A phenylalanine on one of the target's helices is the landmark of this site, with side chains from the binder's first and third helices gathered around its ring. The target is a DUF4376 domain-containing protein from Nostocaceae, and the binder is a 75-residue miniprotein.

Target sequence: MTYIAHTQQPVSEQTLAQAVAPELLTSREIDFYEHELYIGERLVARIVYDHADFVTERWVVMVNNAEVFRRSWWQKCFDDTQWHYSRGKLPVQEQEAPAATTGNEIMAQIAQACENLGLELVDDGIYRGDEKLGEVGFTDGNWWVIHASSGQQQKAVCESAIAGVRLLLQVADWDELLDKAFDELTADEWLLVMESEPVRELVAA

Starting binder: SELSPAQRLALLMKSLMERYLEMKYAGGMTSQQAIAQLVRENRLSDDTPAVFEDLIARKGPILRLKWERERAARQ

The predicted pose of the binder on its target:
């Protein structure tokens, strides 16, 4: 019906928007380790963190689940994605059909996190050798972790599967240095905190 | 002070981490909002923001737990 001249613009919308601002990239934080990058409401890339050992640049820009480039800091990934997009150099991200969220997808994320950190996922929890560290799960839109050392089995909120699994490992390796208050740590002690995990061997000093 | 450059960097990272945890978990900011504000306020340059992000990536979860325990103990 509506063969209406008023709803058909005889002049294109592009002509009316002559003072075009650059199409600006925005980000949506899934967690610390994963961000979605958008132009308007269209997904154009992801920034993800590479947890693998022995890598030097850990922030990775992904398009269509393939690495395009990586940088040493998140902001450079964001800025360079904007730069590539603005110049037509960014691969085109396919817009995926909505997929049903399943327990398999959640367990796959937990399993991947365990593999990245050298841990075993079995039916009743997450293990390092014979030691049960705890459990990680996702319910009602929230990731959570339960430490095996918690006598009350209390869920603590975490940001992601990898954050939860990493926390289990870090609590298992908790040492007296991390029990000191922030303002009681010396510069040298904080240097040790900043270095790699675990720190159990530091007692020899 | 007679601190070495490494020691000065370490103390900067400690103060940034304490502020980050407060901004994110008490103040409700996203990770990158908090990092961006700290980079701006402290005029961080060169590789310093990357060192801070790496610290958050590796130690953030356990330092959040430490921060929460200290905050609760001061109540």
């Amino acid at each position: 019906m509506t063969y209406i001249a008023h709803t058909q613009q005889p002049v294109s919308e592009q002509t009316l928007a002559q003072a075009v601002a650059p199409e600006l990239l925005t980000s949506r934080e899934i967690d610390f380790y994963e961000h979605e990058l958008y132009i308007g409401e269209r997904l154009v890339a992801r920034i993800v963190y590479d947890h693998a050992d022995f890598v030097t640049e850990r922030w990775v820009v992904m398009v269509n689940n393939a690495e395009v480039f990586r940088r040493s800091w998140w902001q450079k990934c964001f800025d360079d994605t904007q730069w590539h997009y603005s110049r037509g150099k960014l691969p085109v991200q396919e817009q995926e059909a909505p997929a049903a969220t399943t327990g398999n997808e959640i367990m796959a994320q937990i399993a991947q996190a365990c593999e990245n950190l050298g841990l075993e996922l079995v039916d009743d929890g997450i293990y390092r050798g014979d030691e049960k560290l705890g459990e990680v799960g996702f319910t009602d839109g929230n990731w959570w972790v339960i430490h095996a050392s918690s006598g009350q089995q209390q869920k603590a909120v975490c940001e992601s599967a990898i954050a939860g699994v990493r926390l289990l490992l870090q609590v298992a390796d908790w040492d007296e240095l991390l029990d000191k208050a922030f303002d009681e740590l010396t510069a040298d002690e904080w240097l040790l905190v900043m270095e790699s995990e675990p720190v159990r061997e530091l007692v020899a000093a | 002070s007679e601190l070495s450059p490494a020691q000065r960097l370490a103390l900067l990272m400690k103060s940034l981490m304490e502020r980050y945890l407060e901004m994110k978990y008490a103040g409700g900011m996203t990770s990158q909002q908090a990092i961006a504000q700290l980079v701006r306020e402290n005029r961080l340059s060169d590789d310093t923001p990357a060192v801070f992000e790496d610290l958050i990536a590796r130690k953030g979860p356990i330092l959040r737990l430490k921060w929460e325990r200290e905050r609760a103990a001061r109540q």

That phenylalanine is the target's F182. Its W190 lies nearby, and F32, W59, W73 and W74 form another aromatic patch. Every structure and outcome here is a computed prediction, untested by experiment. Each step makes replacements in the current lead, the best design so far, which is initially the starting binder.

## Step 1: K14Q and I35V

The binder's K14 hydrogen-bonds to the backbone of target F182 and lies against F182 and W190, while I35 grazes target F32. It seems from the prediction that this variant binds far less strongly than the current lead. Q14 keeps the backbone bond and adds one to W190, but leaves the F182 ring. V35 has no steady target contact. Either replacement could be responsible.

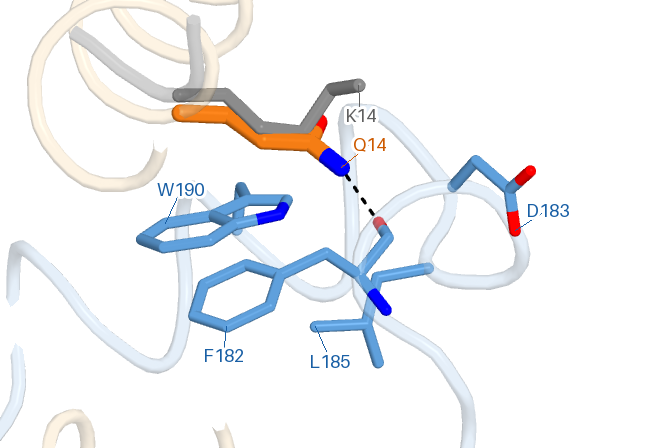
K14Q beside target F182 and W190, with the old side chain gray, the new one orange and target residues blue. Only one of the repeated predictions is pictured each time, with dashes for its possible hydrogen bonds; only those that persist from model to model count as bonds in the text.

## Step 2: I56W and R64W

The binder's I56 rests on target F32, and R64 brushes target V157. These replacements are predicted to render the binder far less sticky. No reliable pose emerges, so new contacts are unknown. Tryptophan may simply be too bulky at one or both positions.

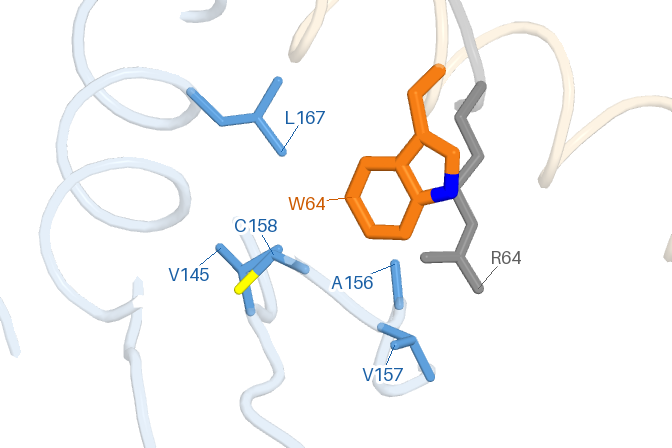
R64W near target V157, C158 and L167.

## Step 3: S31R and E53Q

The binder's S31 hydrogen-bonds to target E29 and touches F32. E53 lies against target W73 and W74, bonding to W59 and the W74 backbone. With both replaced, the modelled complex weakens sharply, and its pose is uncertain. Arginine may not fit serine's small space, or glutamine may accept hydrogen bonds less well than the carboxylate.

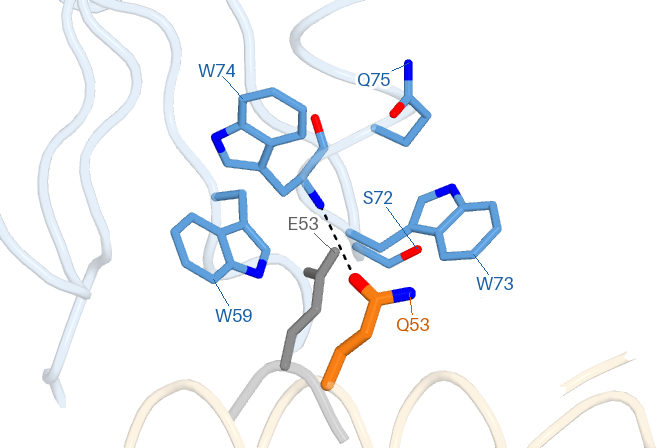
E53Q among target W59, W73 and W74.

## Step 4: E18R and Y20W

The binder's E18 leans on target F182, and Y20 only skims target F32. Against the target, this variant is predicted to perform worse than the current lead. R18 still meets F182, and W20 remains at the fringe of F32. The contacts do not explain the loss.

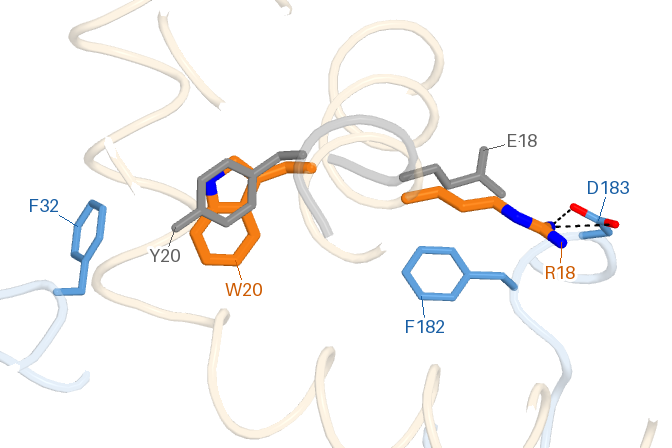
E18R and Y20W with target F32, F182 and D183.

## Step 5: E18D and E70R

Along with E18, the binder's E70 sits against target F182, also touching A181 and bonding to the F182 backbone. By the prediction, this variant may well bind far less tightly than the current lead. It finds no dependable pose. Aspartate may fall short of the ring, and arginine cannot accept a backbone hydrogen bond as glutamate can.

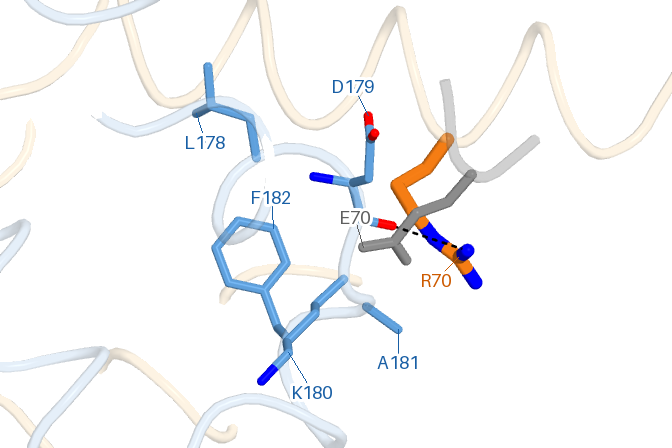
E70R beside target K180, A181 and F182.

## Step 6: E18D and I62R

E18 is again shortened beside target F182, and arginine replaces the binder's I62, which nestles among target L167, Q170, V171 and W174. The variant is predicted to bind far less strongly than the current lead. Its placement is unresolved. Burying a charge in that largely hydrophobic patch is probably costly, though E18D may contribute.

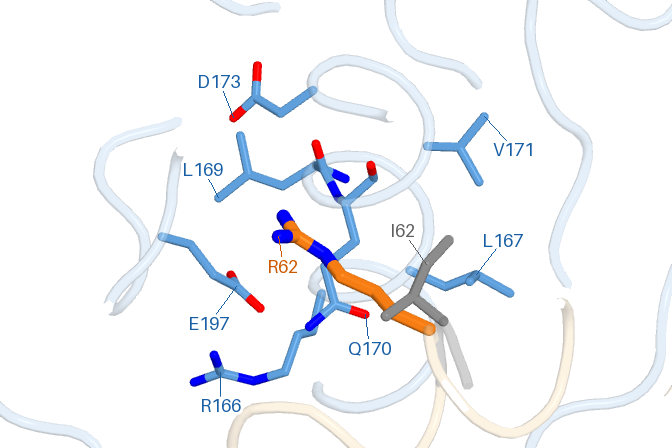
I62R, laid onto the earlier design's pose, near target L167, Q170 and V171.

## Step 7: A6M and K66L

The binder's A6 just reaches target L191. K66 lies along target F182 and hydrogen-bonds to the backbone of L178 and K180. The pair renders the modelled binder much less sticky. M6 still only grazes L191, while L66 meets L178, F182 and L185 and bonds backbone to backbone with F182. That packing may not repay the lost lysine bonds, since backbone carbonyls want a donor.

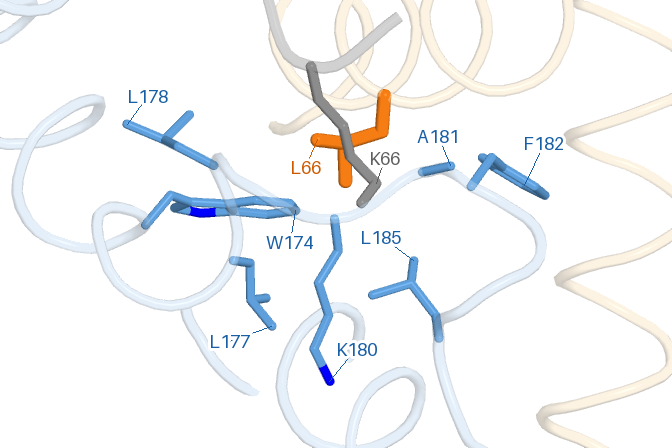
K66L among target L178, K180, F182 and L185.

## Step 8: K14Q and S45T

The binder's K14 touches target F182 and W190 and bonds to the F182 backbone, whereas S45, in a loop, has no steady target contact. Owing to these replacements, the predicted complex strengthens, and this variant becomes the current lead.

Q14 keeps the backbone bond and the W190 contact, and T45 stays off the target. Elsewhere, binder A10 settles against target W190, Y25 against E159 and L65 against L167. Since K14Q also appears in step 1, its companion matters: I35V may hurt, S45T may help, or both.

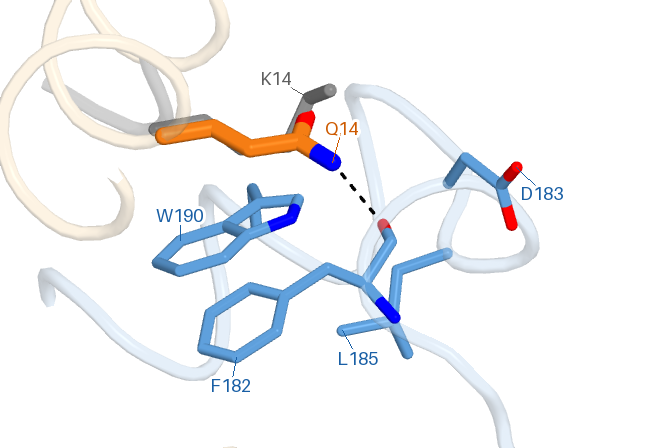
K14Q beside target F182, L185 and W190.

## Step 9: L21F and A50L

The binder's L21 rests against target F182, and A50 against target W73. This variant's computed performance falls far below the current lead's. Both larger side chains keep their partners, but binder K24 loses its salt bridge to target E159, Y25 stops resting on E159, and Q32 leaves target H35. The added bulk may pry neighboring contacts apart.

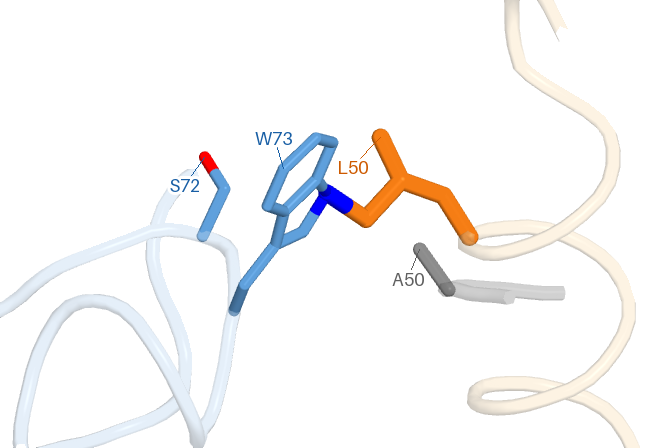
A50L beside target S72 and W73.

## Step 10: R19Q and Q37R

Neither the binder's R19 nor its Q37 touches the target steadily. As modelled, the variant may well bind more tightly than the current lead, and it takes over, carrying K14Q and S45T along.

The new side chains also stay off the target. However, binder R58 gains a salt bridge to target E197, E53 reaches target F32, and K66 bonds to the L178 backbone, while binder M17 and Y25 lose some packing. Net charge is unchanged, so any benefit is probably indirect, perhaps through the binder's own fold.

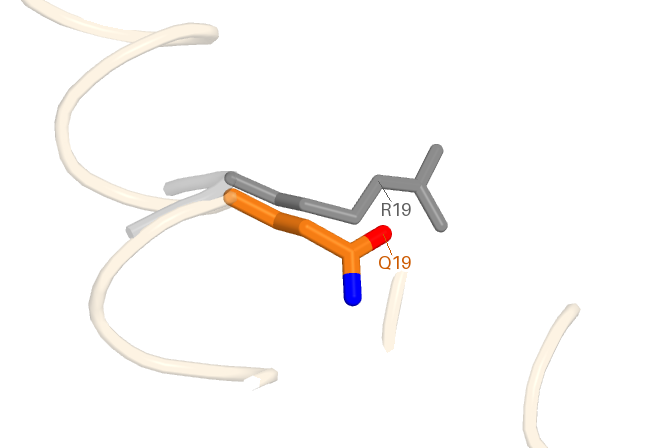
R19Q, with no target residue close enough to be drawn.

## Step 11: I62H and K66L

The binder's I62 now contacts target L167, Q170, W174 and L178, while K66 bonds to the L178 and K180 backbone beside F182. This variant appears in the prediction to bind far less strongly than the current lead. H62 makes no steady contact, L66 retains only F182, and binder R58 loses its bonds to target Q170 and E197. As in steps 6 and 7, position 62 seems to want a hydrophobic side chain and 66 a donor.

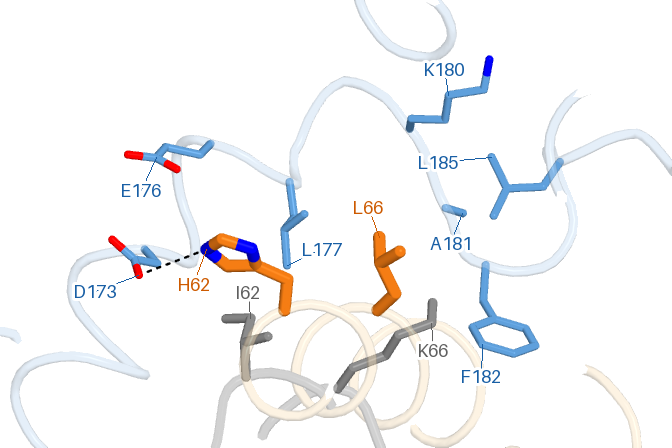
I62H and K66L near target L177, K180 and F182.

## Step 12: L63N and E70F

The binder's L63 lies against target F182 and W190, and E70 holds target A181 and F182. Replacing both leaves the binder far less sticky in the prediction. The pose shifts: N63 merely brushes target L178, F70 comes away, and binder Q7 loses target A187 and D188. Asparagine probably suits the aromatic surface poorly, and phenylalanine cannot supply glutamate's side-chain hydrogen bond.

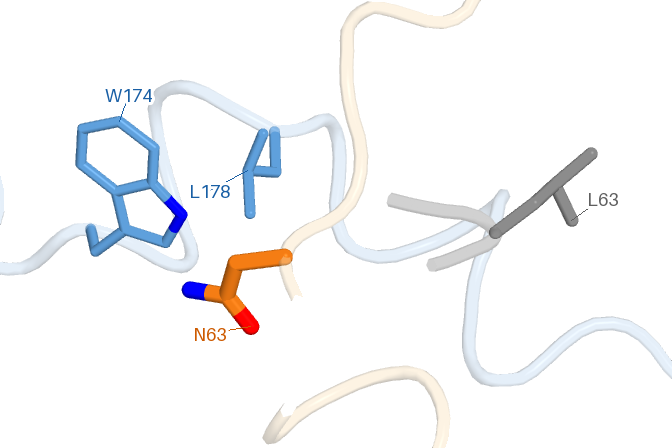
L63N near target W174 and L178, with the old binder laid onto the new pose.

## Step 13: P61A and L63Q

The binder's P61 touches target A163 and L167, and L63 covers target F182 and W190. With these replacements, the computed complex weakens greatly. No pose is trustworthy. A polar amide at 63 again accompanies a large loss, suggesting a need for hydrophobic packing, though removing proline could also alter the helix.

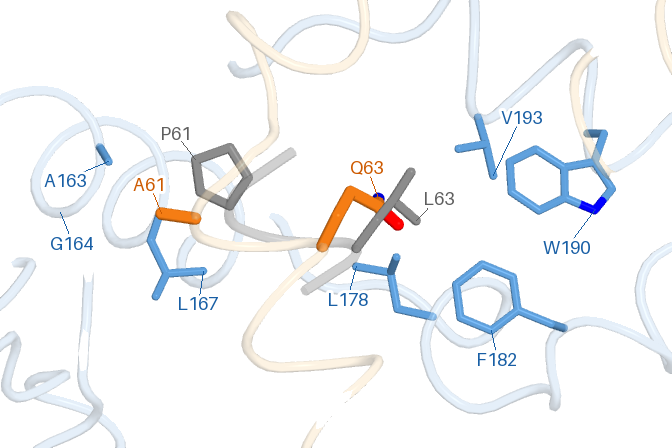
P61A and L63Q, laid onto the earlier design's pose, near target A163, L167, F182 and W190.

## Step 14: R58L and W67T

The binder's R58 forms a salt bridge with target E197 and bonds to the M194 backbone and, through its own backbone, to Q170. W67 leans on target F182. This variant is expected to perform far worse than the current lead. The prediction cannot place it securely. Leucine cannot pair with glutamate, and threonine would cover less of F182, so both may contribute.

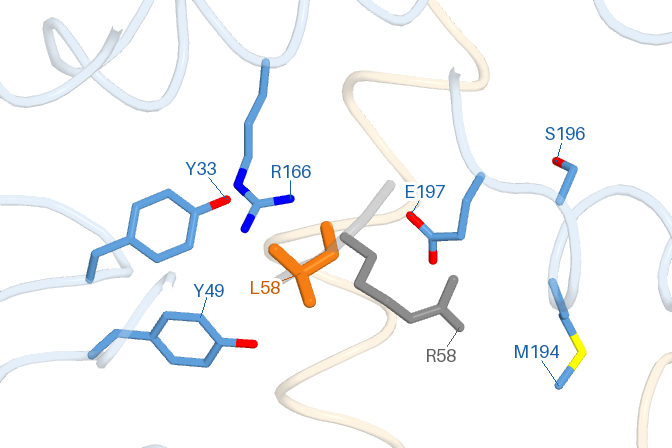
R58L, laid onto the earlier design's pose, near target R166, M194 and E197.

## Step 15: L21G and E53G

The binder's L21 contacts target F182, and E53 sits among target F32, W59, W73 and W74. This variant may well bind far less tightly than the current lead, according to the prediction. No settled pose remains. Glycine strips side chains from both aromatic regions and probably loosens the helices too.

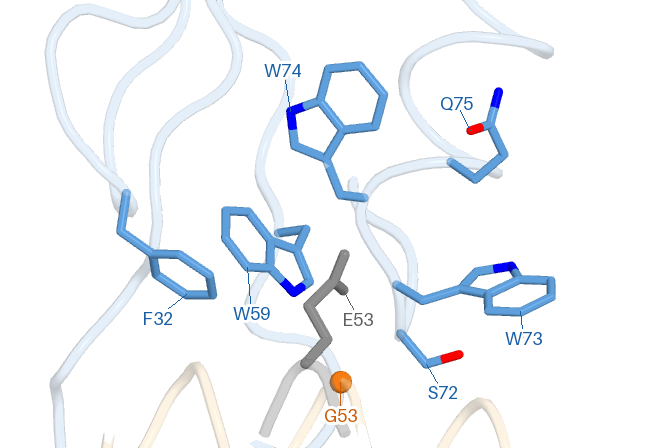
E53G among target F32, W59, W73 and W74.

## Step 16: Q14W and I35M

The binder's Q14 now hydrogen-bonds to both target W190 and the F182 backbone, while I35 lightly touches target F32. Predicted binding is far weaker than the current lead's. The pose is undetermined. Tryptophan may crowd the space that glutamine fills, although this is also another loss involving position 35.

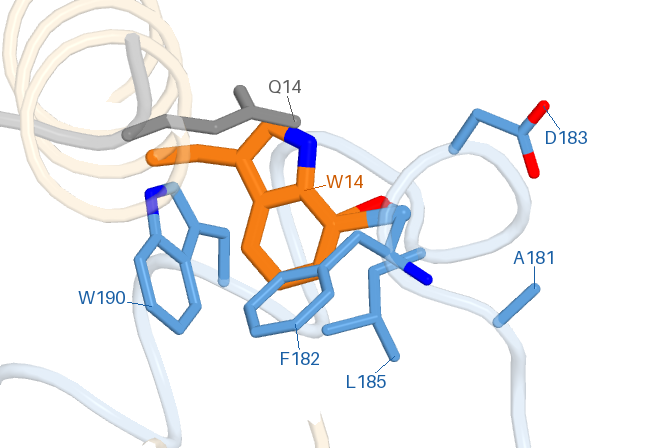
Q14W beside target F182, L185 and W190.

## Step 17: Q14K and E70D

Lysine returns in place of the binder's Q14, which links target F182 and W190, and E70 is shortened beside target A181 and F182. Together these make the modelled binder much less sticky. K14 keeps the F182 backbone bond but lacks the bond to W190. D70 keeps its backbone bond but leaves the F182 ring, and binder R58 loses target E197. Glutamine's amide and glutamate's reach may both matter.

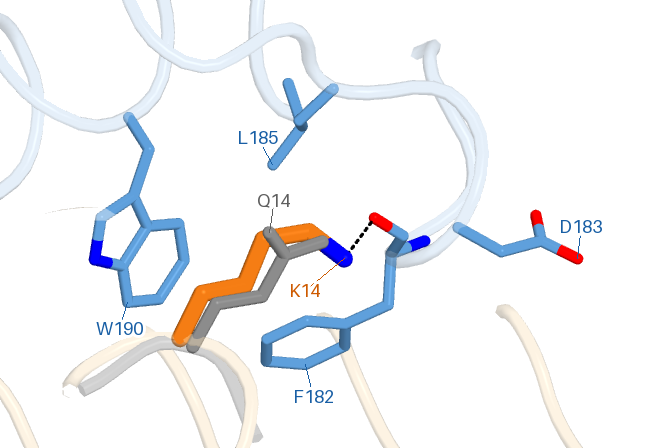
Q14K beside target F182, D183 and W190.

## Step 18: A50L and R58E

The binder's A50 touches target W73, and R58 links to target Q170, M194 and E197. Owing to this pair, the predicted complex weakens markedly. L50 meets target S72 and W73. E58 finds a salt bridge with target R166 and a hydrogen bond to Y49, but gives up M194 and E197. Binder K59 and K66 also lose hydrogen bonds. The new partners apparently do not compensate, though A50L shares in step 9's loss too.

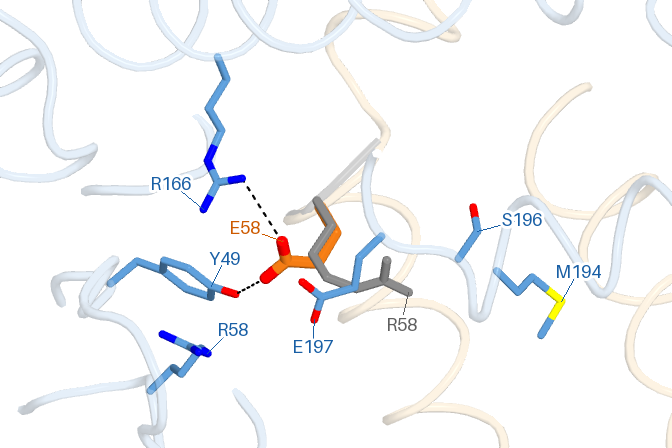
R58E among target Y49, R166, M194 and E197.

## What the target favors

The best design is the lead from step 10, carrying K14Q, R19Q, Q37R and S45T. It is predicted to bind far better than the start, with a confidently modelled interface.

Final binder: SELSPAQRLALLMQSLMEQYLEMKYAGGMTSQQAIARLVRENRLTDDTPAVFEDLIARKGPILRLKWERERAARQ

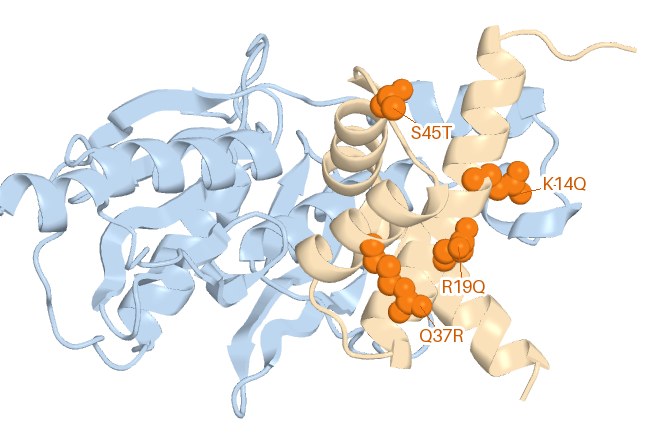
The final complex, with the target pale blue, the binder pale orange and side chains that differ from the start as orange spheres.

Because replacements always come in pairs, preferences at single positions remain inferences. The predictions favor covering target F182 and W190 with hydrophobic side chains, especially binder L63, alongside L21 and W67. Around them, they favor side chains that reach the target's backbone: glutamine at binder position 14, lysine at 66 and full-length glutamate at 70. Glutamate at 18 also borders F182.

Elsewhere, they favor isoleucine at binder position 62 against target L167 and W174, arginine at 58 facing target E197, and glutamate at 53 among the target's tryptophans. Small residues at 31 and 50 and isoleucines at 35 and 56 appear worth keeping.

The predictions disfavor polar side chains at 62 or 63, hydrophobic substitutes for the hydrogen-bonding residues, and extra bulk at existing contacts. Both gains include changes with no steady target contact, so positions away from the interface also deserve attention.